User: Which surface of the Aeromonas CesT family type III secretion chaperone does this nanobody cover?

Target: MDIYQKIVAELSVEPLAFDENGVCTFEIQRAAEEASAPFVVNIVAQPDEMALVLSVTTASDLPERLSRELFLRFGAHALAPLRHGYGVGIYPGTERVSFFSRIALGSYRPQQIRESLADLLEKAHEWEASLSQDEQTPHVTNSEMGAGQNIRV

Starting nanobody: QVQLVESGGGMVQPGGSLRLSCAASGFTFSDHKMSWVRRAPGKGPEWVSYISPDSGTTDYADSVKGRFTISRDNAKNTLYLQMNSLKPEDTALYYCARVVEGLDDYWILIWGQGTQVTVSS

Expert: Its CDR3 loop pairs with the target strand around Glu27 to Gln29 and reaches helical residues from Arg114 to His125, while CDR1 meets the target's loop residue Glu14. Numbering is sequential along each chain. All structures and binding judgments here come from computation, not experiment.

User: What do R98K, D105E and I108F do together?

Expert: Binder Arg98 forms a salt bridge with target Glu14, Asp105 bonds backbone to backbone with target Ala31, and Ile108 rests on target Phe26 and Ile28. The predicted effect is negative. No reliable pose emerges, so the cause is unclear, and the start remains the baseline.

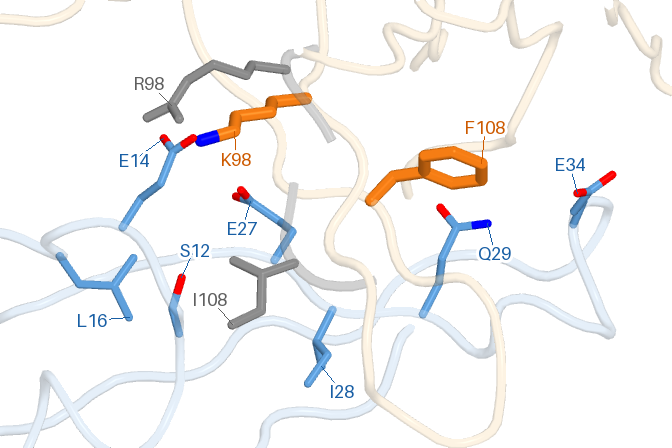
I108F and R98K overlaid on the earlier pose near target Glu14 and Ile28, with old side chains gray, new ones orange and target residues blue. Here and below, any dashes link polar atoms that lie close in one sampled model; a bond that most other predictions lack is treated as absent in the text.

User: What about H32K, R98E and L103W?

Expert: Binder His32 and Arg98 both engage target Glu14, and Leu103 lies against target Arg114 and Leu117. The trial scores about level with the baseline, which stays. Binder Lys32 and Glu98 make no lasting contact, while Trp103 covers target Leu11, Ile28 and Leu117. Added hydrophobic packing may offset the lost polar bonds.

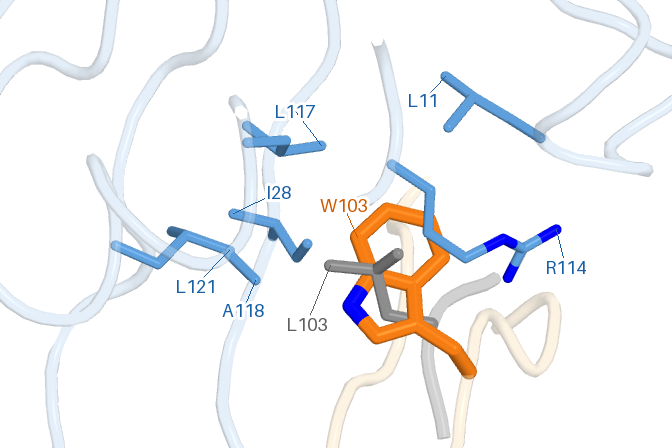
L103W beside target Leu11, Ile28 and Leu117.

User: And Y106E?

Expert: Binder Tyr106 nestles against target Ile28, Gln29, Arg30 and Leu121 and hydrogen-bonds to His125. This substitution is expected to reduce affinity greatly. The binder cannot be placed reliably, plausibly because a short, charged side chain cannot replace the ring against nonpolar residues.

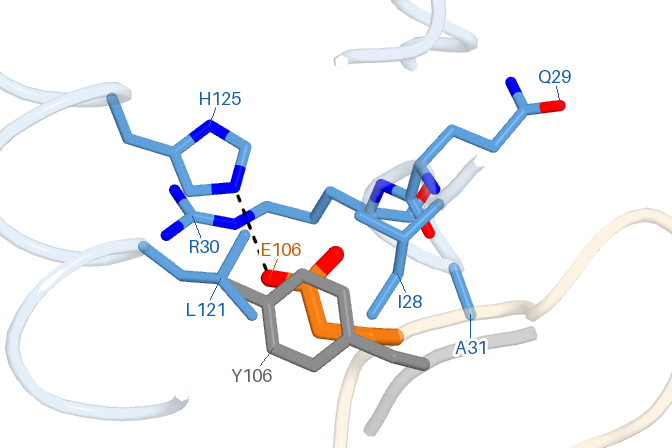
Y106E near target Ile28, Leu121 and His125.

User: How do V100L, L103P and D105G fare?

Expert: Binder Val100 grazes target Ser12 and Glu14, Leu103 meets the target helix, and Asp105 bonds to target Ala31. The predicted effect is positive, and all three enter the baseline. Binder Leu100 packs against target Glu14, Pro103 makes only light contact, and Gly105 keeps the backbone bond. Binder Glu101 gains a backbone hydrogen bond to target Ser12, while framework Trp47 leaves target Ala35. The loop may sit better, but no single substitution can be credited.

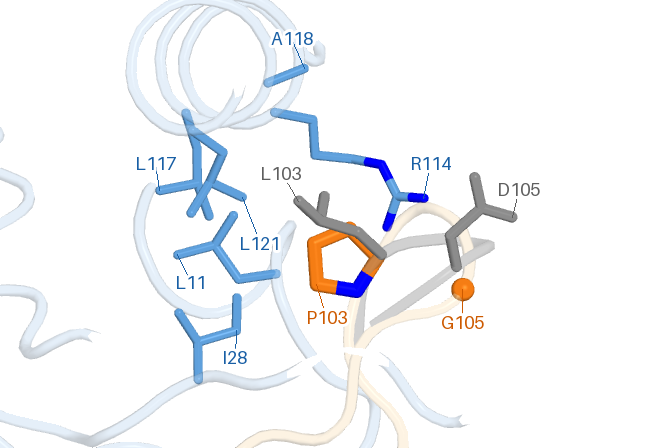
L103P and D105G with target Leu11, Arg114 and Leu117.

User: What happens with H32Y, K33G and E101K?

Expert: Binder His32 bonds to target Glu14, Glu101 bonds to target Ser12, and Lys33 has no stable partner. The variant scores below the baseline. It adopts a different pose, with binder Tyr32 bonding to target Ser12 and touching Arg114, while binder Gly33 and Lys101 hold nothing steadily. That rearrangement may be the cost.

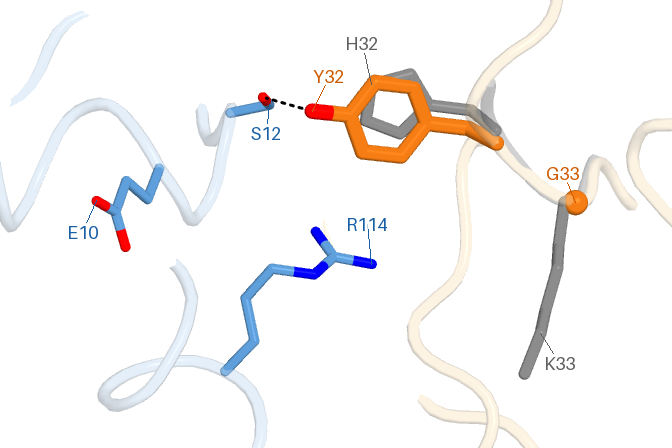
H32Y and K33G near target Ser12 and Arg114, with the old binder overlaid on the new pose.

User: And D59P, Y106T and I108V?

Expert: Binder Asp59, in CDR2, has no consistent contact. Tyr106 spans the target's strand and helix, and Ile108 touches target Leu16, Phe26 and Ile28. By the model, this design is far less likely to bind. Its pose is uncertain; the smaller CDR3 side chains may leave hydrophobic surface uncovered.

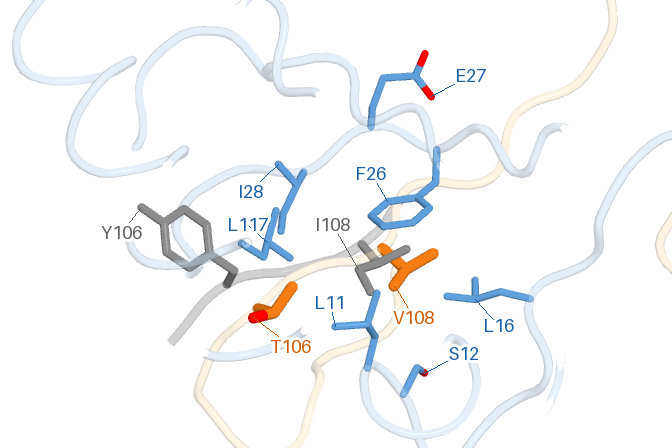
Y106T and I108V overlaid on the earlier pose near target Phe26 and Ile28.

User: What does L109N do?

Expert: Binder Leu109 pairs its backbone with target Glu27 and leans on Glu27 and Gln29. The predicted effect is strongly negative, with no dependable pose. Asparagine could make the same backbone bond, so leucine's packing or greater strand preference probably matters.

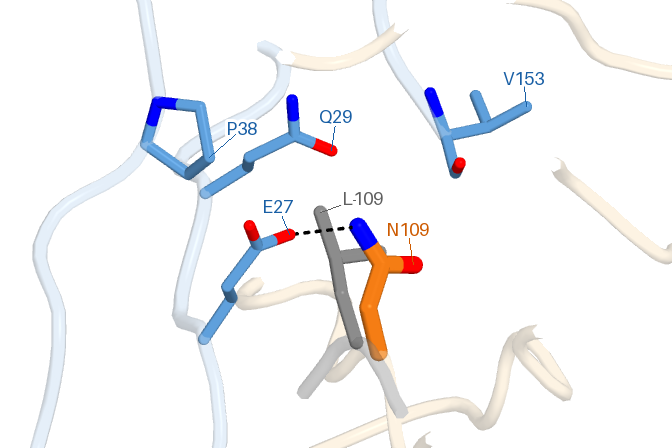
L109N beside target Glu27, Gln29 and Pro38.

User: How about I108P?

Expert: Binder Ile108 sits on target Leu16, Phe26 and Ile28. Proline scores far below the baseline and leaves the placement unresolved. Its constrained backbone may distort the strand pairing on either side.

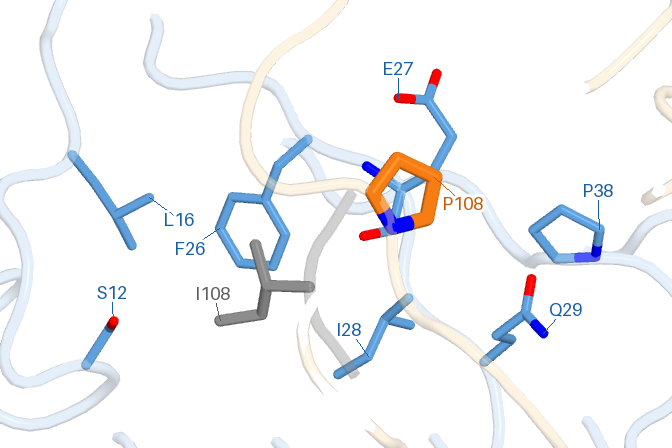
I108P overlaid on the earlier pose near target Phe26 and Ile28.

User: And I108R?

Expert: Replacing isoleucine on that same hydrophobic patch is expected to reduce affinity sharply. No convincing complex forms, perhaps because burying a charge there is costly.

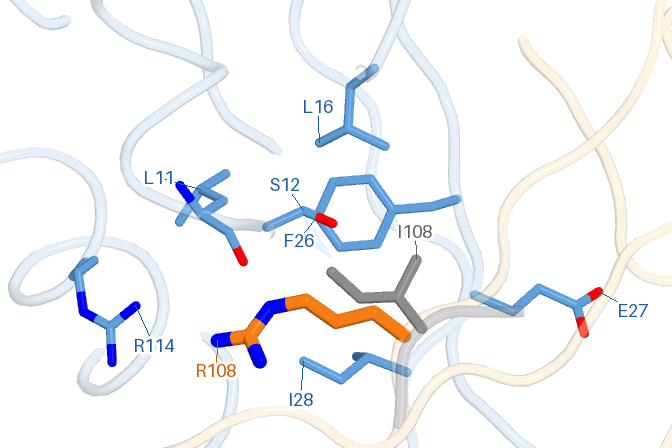
I108R near target Leu16, Phe26 and Ile28.

User: What about H32Y, L100Y and G105D?

Expert: Binder His32 and Leu100 contact target Glu14, and Gly105 bonds to target Ala31. The trial scores far below the baseline. The pose shifts: binder Tyr100 and Ile108 touch target Val13, Tyr32 has no steady partner, and Asp105 keeps the backbone bond. The salt bridges to target Glu14 and Arg114 disappear, as does the Ser12 bond. Added bulk may displace the loop.

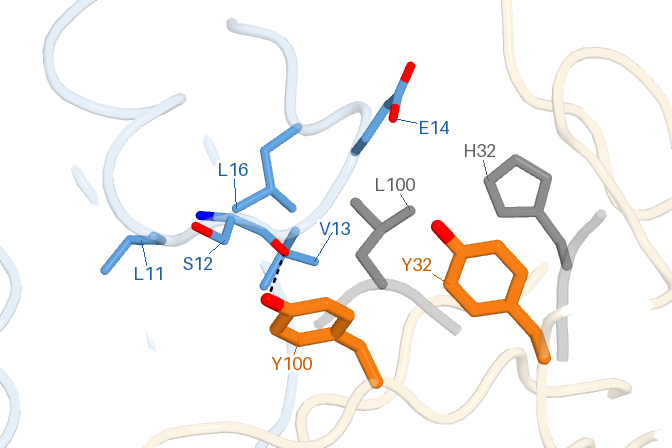
L100Y and H32Y near target Val13 and Glu14.

User: How do D59F, L100G and G105I compare?

Expert: Binder Asp59 lacks a regular partner, Leu100 rests on target Glu14, and Gly105 pairs with target Ala31. The predicted effect is heavily negative. Binder Phe59 and Gly100 make no lasting contact. Ile105 keeps the bond and touches target Arg30, and Pro103 settles on target Ile28. Lost leucine packing or altered loop flexibility may outweigh those gains.

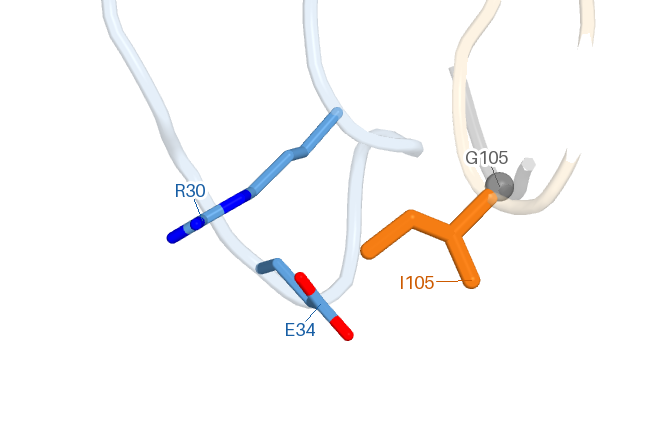
G105I beside target Arg30 and Glu34.

User: What does Y106R do?

Expert: The binder's tyrosine lies against target Ile28 and Leu121 and bonds to His125. With arginine, the design is much less likely to bind, by the model. No pose is trustworthy. Since glutamate also fares badly, this site seems to prefer a neutral ring to either charge.

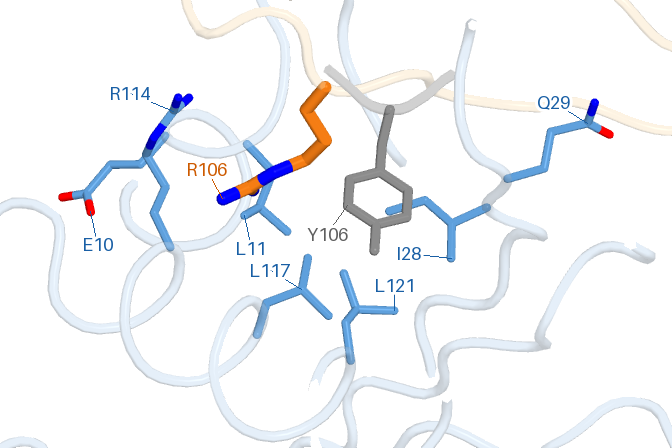
Y106R overlaid on the earlier pose near target Ile28, Arg114 and Leu121.

User: And G102A?

Expert: Binder Gly102 only brushes target Leu11. Alanine scores far below the baseline. It brushes the same residue, while binder Pro103 gains contact with target Arg114 and Glu101 loses its bond to target Ser12. These changes hardly explain so large a drop; the turn may need backbone angles that favor glycine.

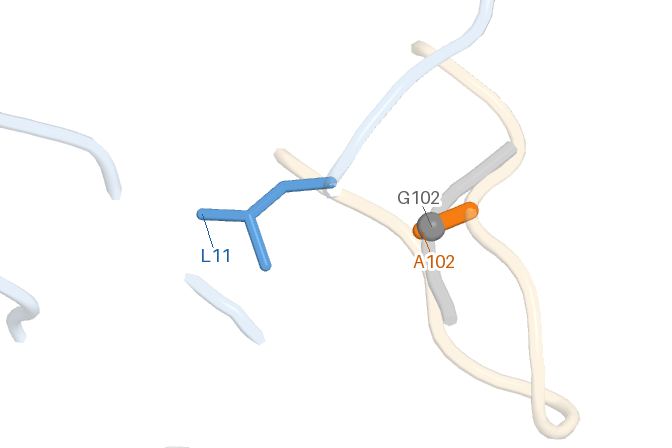
G102A beside target Leu11.

User: What about I108M?

Expert: Binder Ile108 covers target Leu16, Phe26 and Ile28. Methionine is expected to reduce affinity substantially, and the binder finds no reliable position. Hydrophobicity alone seems insufficient, so isoleucine's size and branched shape probably both count.

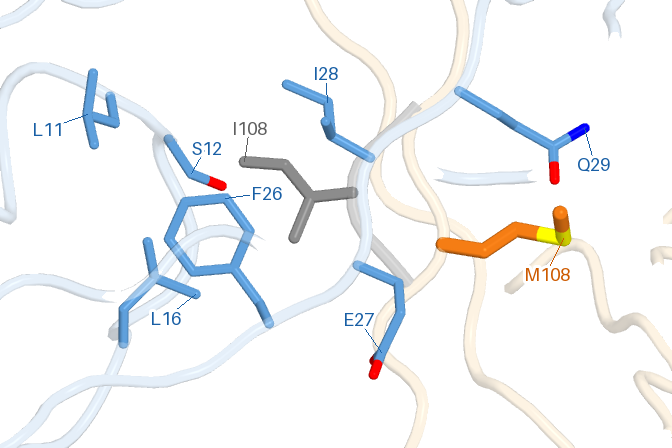
I108M overlaid on the earlier pose near target Leu16 and Phe26.

User: How does L100Y fare alone?

Expert: Binder Leu100 lies against target Glu14. The predicted effect is strongly negative, and the pose is unresolved. The ring may be too bulky beside this target loop, consistent with the earlier shifted pose.

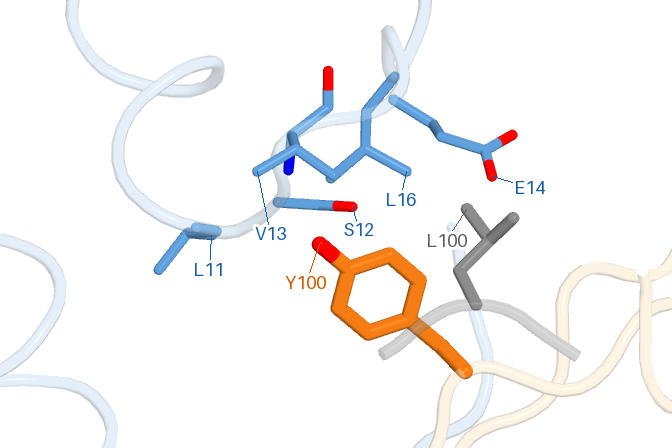
L100Y overlaid on the earlier pose near target Val13 and Glu14.

User: And Y106F, W107V and L109V?

Expert: Binder Tyr106 bonds to target His125, Trp107 pairs with target Gln29 and touches Ala31, and Leu109 pairs with target Glu27. The variant scores far below the baseline, without a credible pose. The missing hydroxyl or reduced packing could be responsible; this trial cannot separate them.

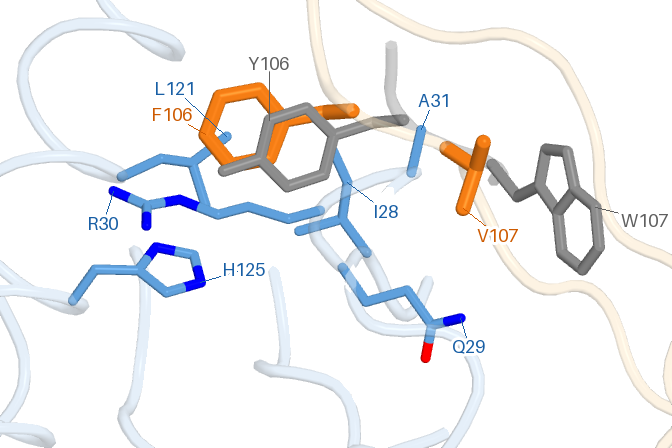
Y106F and W107V near target Gln29, Ala31 and His125.

User: How does H32Y fare alone?

Expert: Binder His32 hydrogen-bonds to target Glu14. The substitution is expected to enhance affinity and joins the baseline. Tyr32 keeps that bond and also packs against Glu14, although binder Arg98 loses its salt bridge. In the framework, Trp47 reaches target Pro38, and Tyr95 bonds to and leans on target Glu27. The extra packing probably helps. Both earlier trials containing H32Y changed pose, so their other substitutions may have masked its benefit.

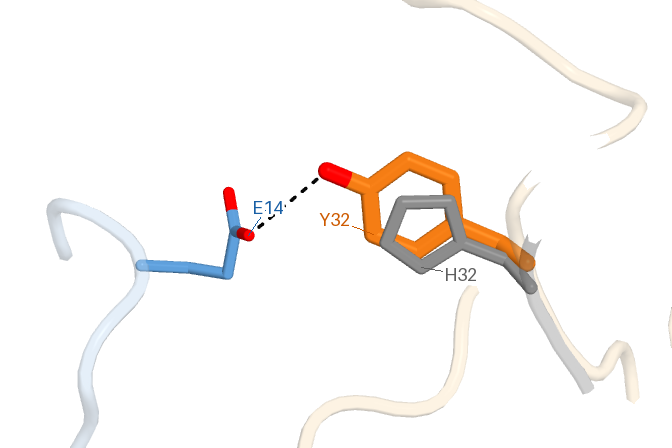
H32Y beside target Glu14.

User: Which design is best overall?

Expert: It carries H32Y, V100L, L103P and D105G: QVQLVESGGGMVQPGGSLRLSCAASGFTFSDYKMSWVRRAPGKGPEWVSYISPDSGTTDYADSVKGRFTISRDNAKNTLYLQMNSLKPEDTALYYCARVLEGPDGYWILIWGQGTQVTVSS

It scores far above the start, and its predicted interface is moderately confident.

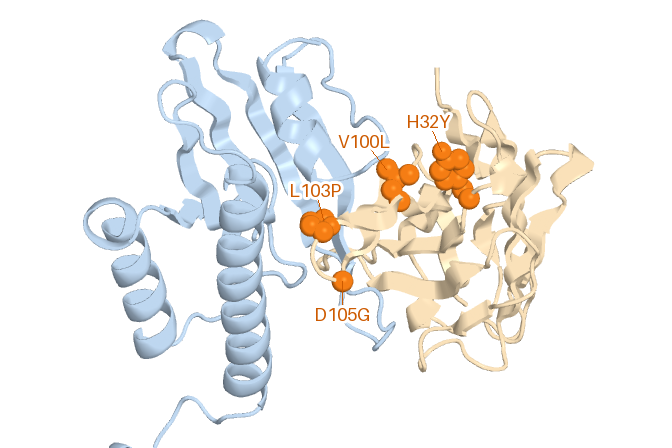
The final complex, with the target pale blue, the binder pale orange and side chains changed from the start as orange spheres.

User: What does this target want from a binder?

Expert: The predictions favor a CDR3 whose backbone at positions 105, 107 and 109 pairs with target Ala31, Gln29 and Glu27. Along it, they favor binder Tyr106 reaching target Leu121 and His125, branched Ile108 on the hydrophobic patch around target Phe26, and large nonpolar side chains, as in Trp107 and Leu109.

Beside target Glu14, they prefer binder Tyr32, which both bonds and packs, and medium-sized Leu100. The preferred binder turn keeps Gly102, with Pro103 and Gly105 flanking the salt bridge from Asp104 to target Arg114.

On the binder, they disfavor charge at 106, proline, arginine or methionine at 108, asparagine at 109, tyrosine at 100, and even alanine at 102.